Substitutions in a minibinder designed against a retrotransposon gag domain-containing protein

Target sequence (NPAAA clade, possibly a single domain of the protein): MKLDVPRFDGADLDDWLFRIEAYFDYYGTPPDTRLQIVSFHLEGRAGAWFQWAKRNDLFFNWPSFITAVKHRFDPNVYEDYEGNLSKLT

Starting binder sequence (84 residues): SPQAELLELFKNASAFVVFLKLWYEGKVATEKKIKRVERMYRDFKRKRKELGFLKDPVSKEVLKKIDEELEEAKKLIKKLKAQQ

Here is the predicted structure of the unmutated complex.
């Protein structure tokens, strides 16, 4: 069975994390190649964030990427501020 | 909008602190990487200052959170330098 690489735009983080882990487990993808594969499949705010981090050489391995993406796109971290600021515009 | 810029600055400052923590724990920073994050820190401080005209209570709370993140970043950069 051929699986497509799951794409991520910043929405549904937990769902995407499950799917991308399943993808890499199915193909036996080495951790040191996972960032390269993911880089072509991040879109929207996730793509912009990834390019910013890559341009500044902030990533160094797959576990550090997972920790960073969880923090950046966890809806519980920023939800109250985002909602309250949107009311001012 | 200035409010959208403020939210993005907060998210990016918080992400920056996470990366600095990961570097410190992983002992992966080099002199070149430290110079880069010092420049990034200065850029964050400049952008924070440019949004300082926002005076409503919600914006002021977010500006305060950004200041807390940047103070933490400053401490982490100091720790990274000490690892050298």
């Amino acid at each position: 069975m051929k699986l497509d690489v799951p794409r991520f735009d910043g929405a549904d983080l937990d769902d995407w994390l499950f799917r991308i882990e399943a993808y890499f487990d199915y193909y036996g993808t080495p951790p040191d190649t996972r960032l390269q594969i993911v880089s072509f499949h991040l879109e929207g705010r996730a793509g912009a964030w990834f390019q910013w981090a890559k341009r500044n050489d902030l990533f160094f391995n797959w576990p550090s990427f997972i920790t960073a993406v969880k923090h950046r796109f966890d809806p519980n971290v920023y939800e109250d501020y985002e909602g309250n600021l949107s009311k001012l515009t | 909008s200035p409010q959208a810029e403020l939210l993005e600055l907060f998210k990016n400052a918080s992400a920056f602190v996470v990366f600095l923590k990961l570097w410190y724990e992983g002992k992966v920073a080099t002199e070149k990487k430290i110079k880069r994050v010092e420049r990034m820190y200065r850029d964050f401080k400049r952008k924070r200052k440019e949004l300082g005209f926002l005076k409503d209570p919600v914006s002021k709370e977010v500006l305060k959170k950004i200041d807390e993140e940047l103070e933490e970043a400053k401490k982490l950069i100091k720790k990274l330098k000490a690892q050298q």

The site was largely helical. On the target, W49, W52, A53, A68 and the loop residues L58, F59 and F60 formed a hydrophobic surface, with H71 and R72 alongside and a further patch around Y78, Y81, E82 and L85. The binder laid its first helix across these regions, with additional contacts from its second and third. All structures and outcomes described here were computed, and none was tested experimentally. Substitutions refer to the binder, and each step was compared with the parent, the best design up to that point.

Step 1 combined A15→N, F19→M, L22→H and D56→I, and predicted affinity fell sharply. N15 gained hydrogen bonds to target W49, H71 and the A68 backbone. However, M19 lost the phenylalanine's contacts with target W49, W52 and A53, H22 no longer reached F60 or S64, and I56 had no stable partner. The thinner hydrophobic packing may have outweighed the new bonds, although no substitution was isolated. The parent was retained.

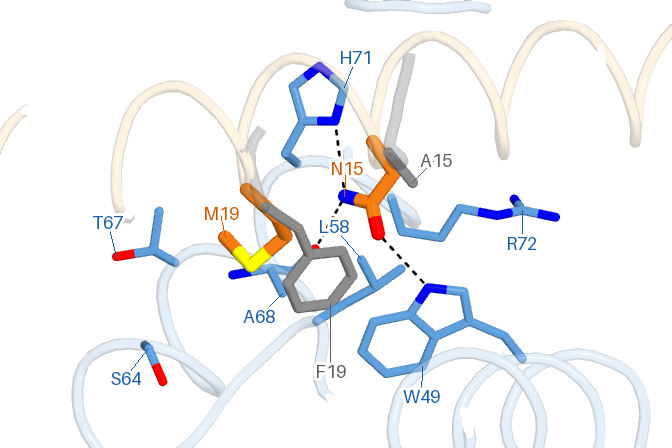
F19→M and A15→N near target W49, L58, A68 and H71, with old side chains gray, new ones orange and target residues blue. These views use one predicted model apiece and draw its polar contacts as dashes; the text goes by what most predictions agree on, which may be fewer bonds.

Step 2, E61→R in the third helix, left predicted affinity about the same. The glutamate had rested against target Y81, whereas the arginine only grazed Y81 and N84. Charge here seemed to matter little, and E61 was kept.

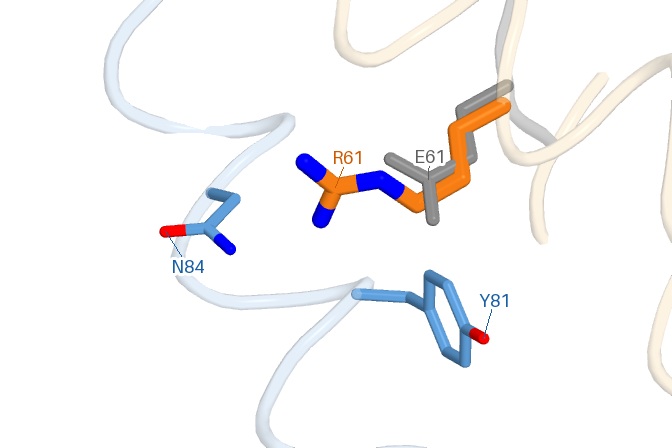
E61→R beside target Y81 and N84.

In step 3, L7→I made no appreciable difference to predicted affinity. Isoleucine preserved the first-helix contacts with target E82 and L85 and added Y81. Either aliphatic shape apparently suited this patch, and the parent stood.

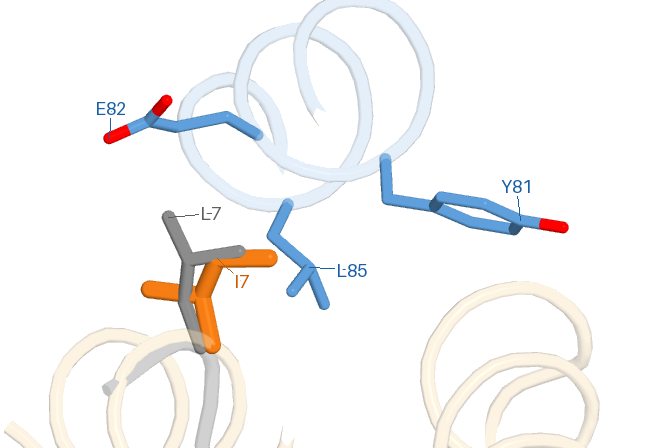
L7→I with target Y81, E82 and L85.

Step 4, L22→I, was expected to reduce affinity and was not adopted. Leucine had packed against target F60, S64 and T67, but isoleucine kept only the last two. Binder F19 also lost target W52, and binder W23 lost F60. Branching closer to the helix backbone may have disturbed the fit of these neighbors.

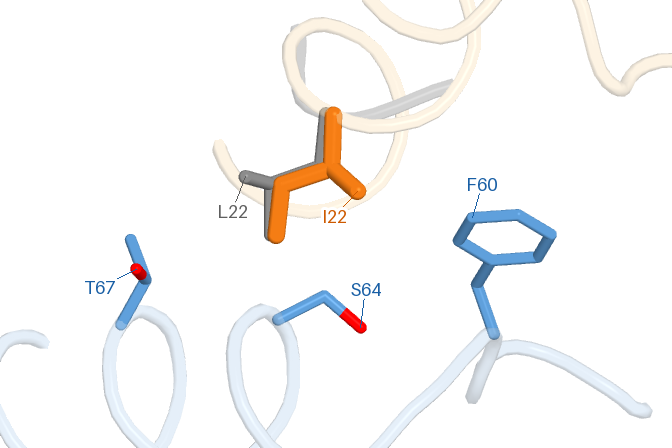
L22→I with target F60, S64 and T67.

Step 5 introduced L7→Q, E8→D, F19→D and K65→A, with a large drop in predicted affinity. No reliable binding arrangement emerged, so the new contacts could not be assessed. Putting a carboxylate into the hydrophobic environment of F19 was a plausible cause, but the step also altered the residue that formed salt bridges with target R45 and R72, and two that packed against the Y81 and L85 patch. The variant was discarded.

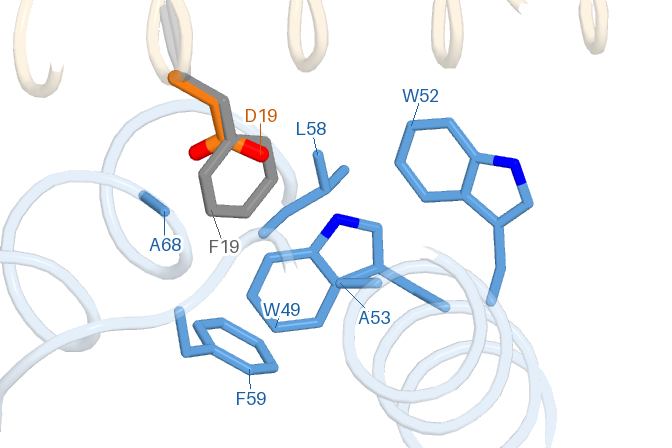
F19→D, with the variant laid onto the parent's pose, among target W49, W52, L58 and F59.

With E8→Q, K11→L, S14→E and V58→N in step 6, predicted affinity fell steeply, and the placement of the binder was again uncertain. In the parent, E8 had paired with target R45 and R72, K11 with E82, and S14 had hydrogen-bonded to H71 and Y78, while V58 packed against N84 and L85. Removing the charges needed for those salt bridges may have contributed. None of the four was kept.

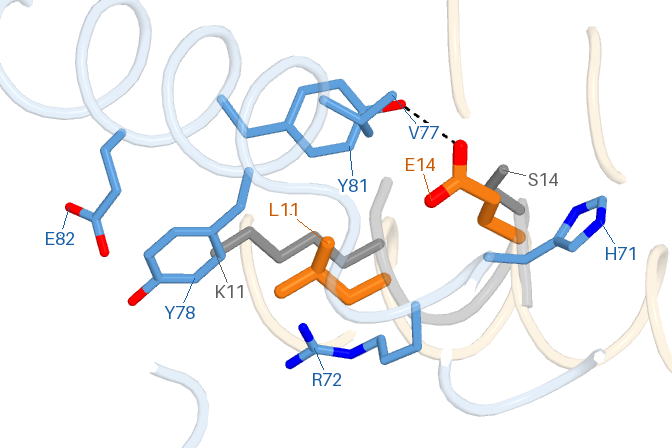
K11→L and S14→E near target H71, R72, Y78 and E82.

Step 7, F19→S, was expected to reduce affinity greatly. The phenyl ring had lain among target W49, W52, A53, L58, F59 and A68. Serine touched only L58, hydrogen-bonding to its backbone, while binder W23 shifted from target L58 to D57. A small polar group evidently could not replace the ring's packing, and F19 stayed.

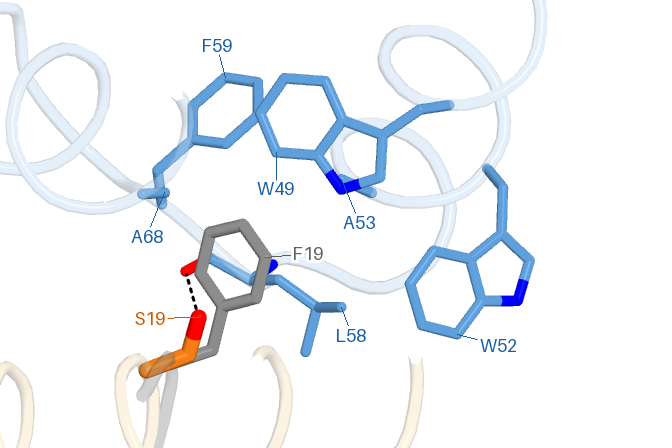
F19→S among target W49, W52, A53, L58, F59 and A68.

After A15→E in step 8, predicted affinity was essentially unchanged. Alanine had touched only target W52. Glutamate also reached W49, A68 and R72, and hydrogen-bonded to H71 and the R72 backbone, but binder F19 lost both target tryptophans. Gains and losses may have canceled, and the parent was retained.

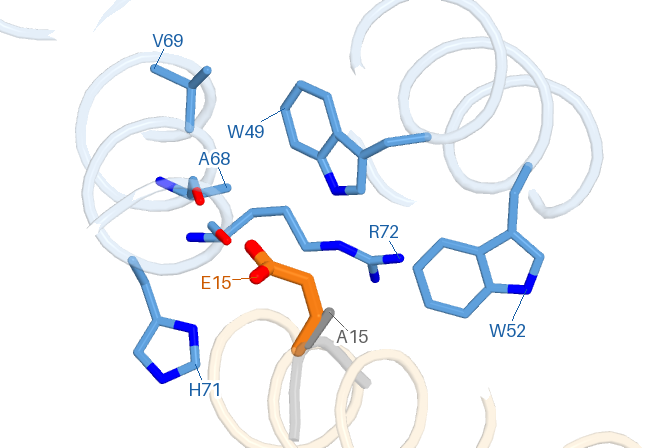
A15→E near target W49, W52, H71 and R72.

Step 9 tested F19→Y, and predicted affinity dropped markedly. No dependable pose was obtained, so contacts offered no explanation. Tyrosine differs only by a hydroxyl, suggesting that the surface around target W52, L58 and F59 lacked room or a polar partner for it. Phenylalanine was kept.

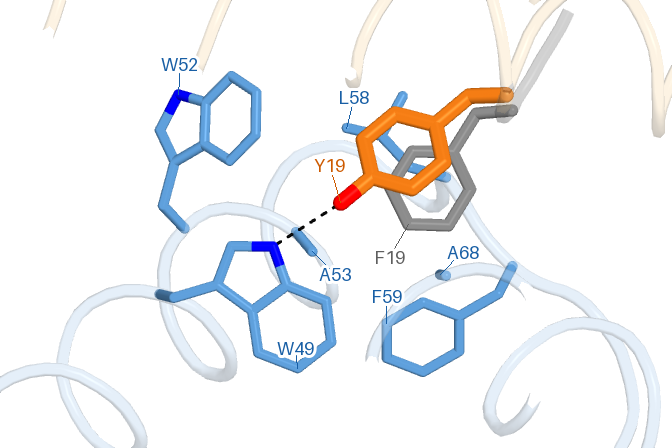
F19→Y with target W49, W52, A53, L58, F59 and A68.

Step 10, A15→D, was expected to enhance affinity. Aspartate kept the alanine's contact with target W52 and added a hydrogen bond to W49 and a salt bridge with R72. Binder N12 gained contacts with W52 and R72, and binder K11 no longer sat close to the like charge of R72, though it now lay near R45. Because glutamate had also brought the N12 contacts and eased the R72 repulsion, the advantage probably came from the shorter side chain placing its carboxylate where it could pair with R72. This variant became the parent.

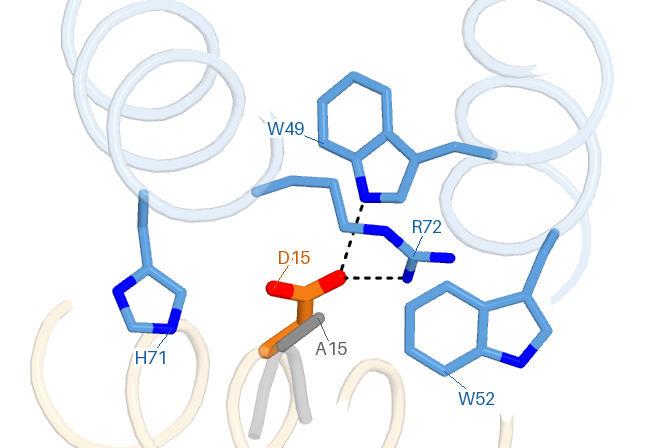
A15→D with target W49, W52, H71 and R72.

Step 11 combined K11→H, S14→T, W23→A and E61→D, and predicted affinity fell far below the parent's. H11 lost the salt bridge with target E82, and T14 the hydrogen bond to H71. A23 gave up the tryptophan's packing and backbone hydrogen bond with target L58 and scarcely reached F60. Binder F19 also lost target A53, F59 and A68. A new hydrogen bond from D61 to target Y81 apparently could not compensate, and the set was dropped.

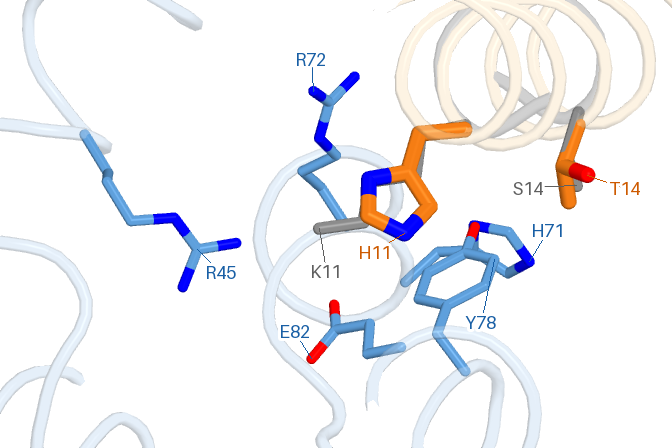
K11→H and S14→T near target H71, R72, Y78 and E82.

In step 12, D15→Y, W23→A, D56→Y and E61→L were together expected to reduce affinity severely. Y15 lay toward target L58, A68 and H71, abandoning the bonds to W49 and R72. A23 made no lasting contact, and binder F19 lost target A53 and F59. Y56 and L61 preserved the existing contacts with target L88 and Y81, respectively. Positions 15 and 23 were therefore the likelier causes, and the parent stood.

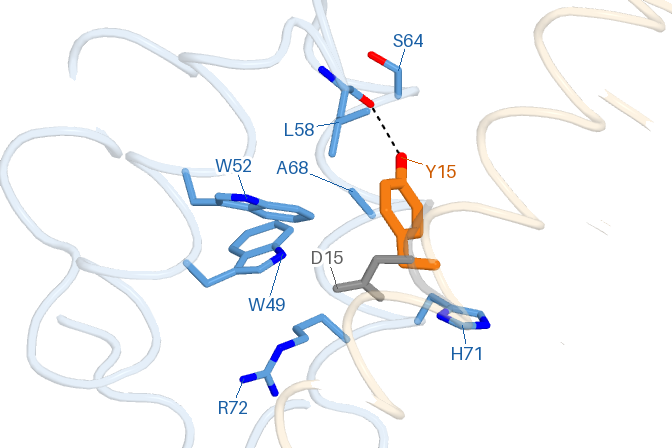
D15→Y near target W49, W52, L58, A68, H71 and R72.

Step 13 brought Q3→L, F10→I, D15→Q and L22→I, and the predicted loss of affinity was large. Neutral Q15 still hydrogen-bonded to target W49 but could not form the R72 salt bridge. I10 lost target Y78, and L3 lost L85 and T89. I22 kept all of the leucine's partners this time, although it had been unfavorable alone. The causes could not be separated, and nothing was carried forward.

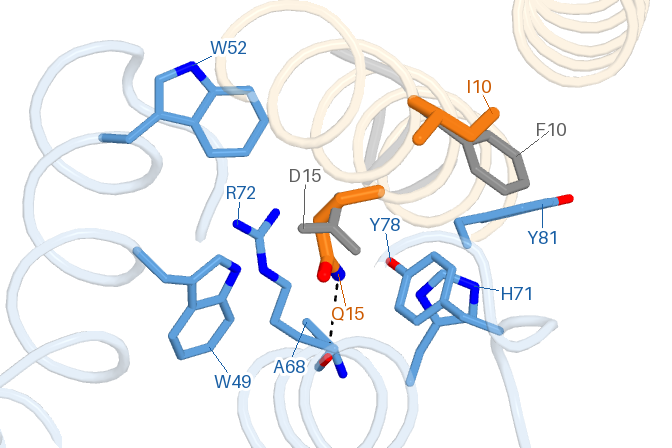
D15→Q and F10→I near target W49, R72, Y78 and Y81.

Step 14 comprised A4→E, N12→T, L51→Y and V58→L, and predicted affinity rose. E4 made a new contact with target L85, and binder L58 packed against N84 and L85 as valine had. T12 kept target W52 but gave up a hydrogen bond to R72, and position 51 remained without a stable target contact. Binder L7 gained target Y81 and F19 gained W52, while binder Q3 lost L85 and D56 lost L88. Packing may have improved overall, but no single substitution could be credited. All four entered the new parent.

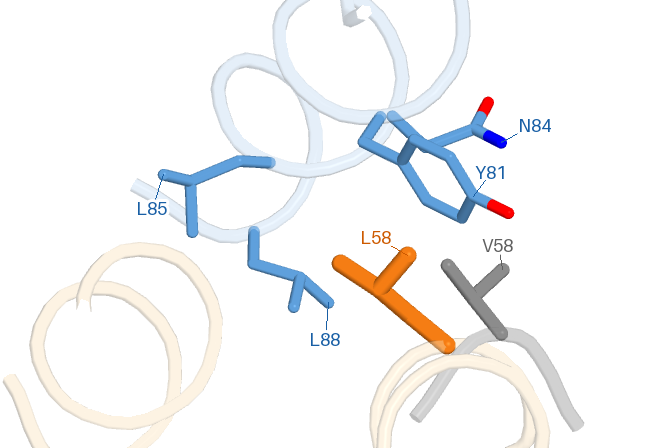
V58→L with target Y81, N84, L85 and L88.

For step 15, T12→D, S14→E, L22→A and E61→R lowered predicted affinity substantially. D12 and R61 formed salt bridges with target R72 and D80, respectively, and E14 exchanged a hydrogen bond to H71 for one to Y78. However, A22 lost target S64 and T67, and both position 12 and F19 lost W52. The added charge pairs seemingly did not make up for the lost packing, and the variant was set aside.

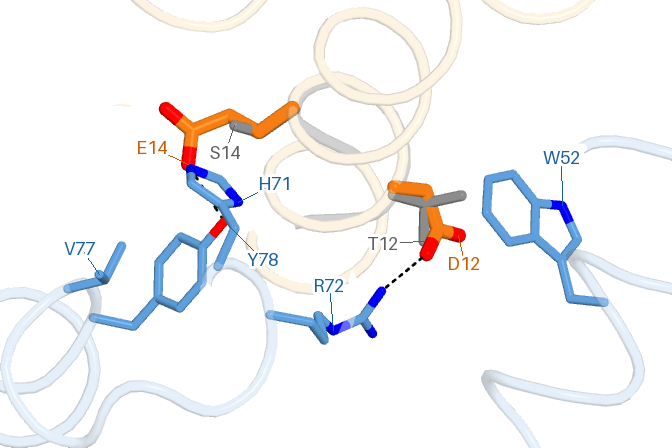
S14→E and T12→D near target W52, H71, R72 and Y78.

Step 16, V28→Q in a binder loop, had little effect on predicted affinity. Glutamine lay against target F60 as valine had, suggesting that this contact did not require a hydrophobic side chain. V28 was retained.

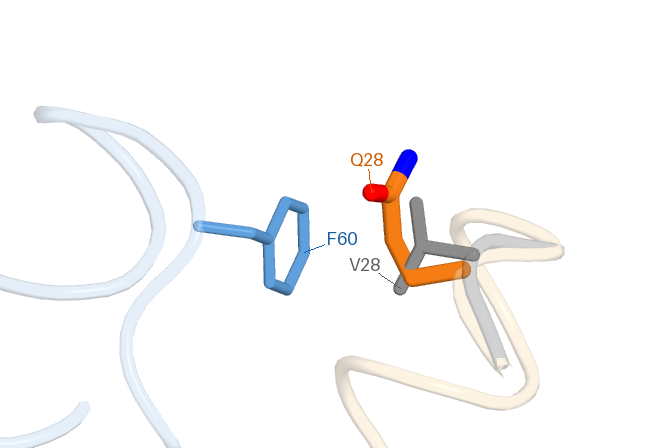
V28→Q beside target F60.

The best design was that of step 14, carrying A4→E, N12→T, A15→D, L51→Y and V58→L. Its interface was modeled with confidence, and its predicted affinity was far above that of the starting binder.

Final binder sequence: SPQEELLELFKTASDFVVFLKLWYEGKVATEKKIKRVERMYRDFKRKRKEYGFLKDPLSKEVLKKIDEELEEAKKLIKKLKAQQ

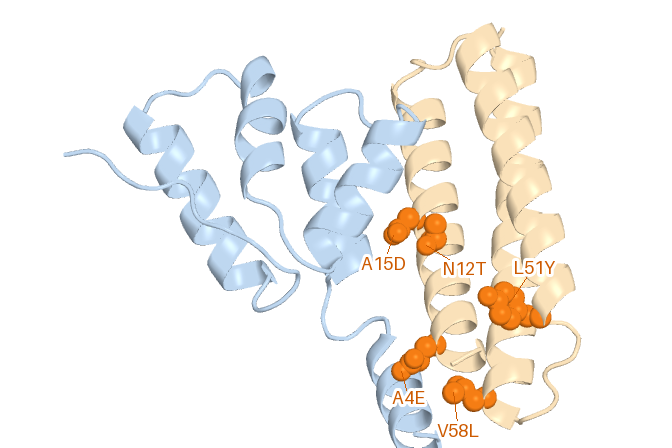
The final complex, with the target pale blue, the binder pale orange and side chains that differ from the start as orange spheres.

Overall, the predictions favored a first helix with phenylalanine at 19 against target W52, A53, L58, F59 and A68, leucine at 22 against F60, S64 and T67, and a short acidic side chain, aspartate, at 15 to engage W49 and R72. They also supported keeping binder W23 on the target's L58 to F60 loop, F10 on Y78 and Y81, S14 on H71, and the salt bridges from E8 to R72 and K11 to E82, although these residues were changed only in combinations. Positions 7, 28 and 61 tolerated the single substitutions tried. The predictions argued against a smaller polar residue or even an added hydroxyl at 19, isoleucine at 22, and trading hydrophobic packing for extra polar bonds.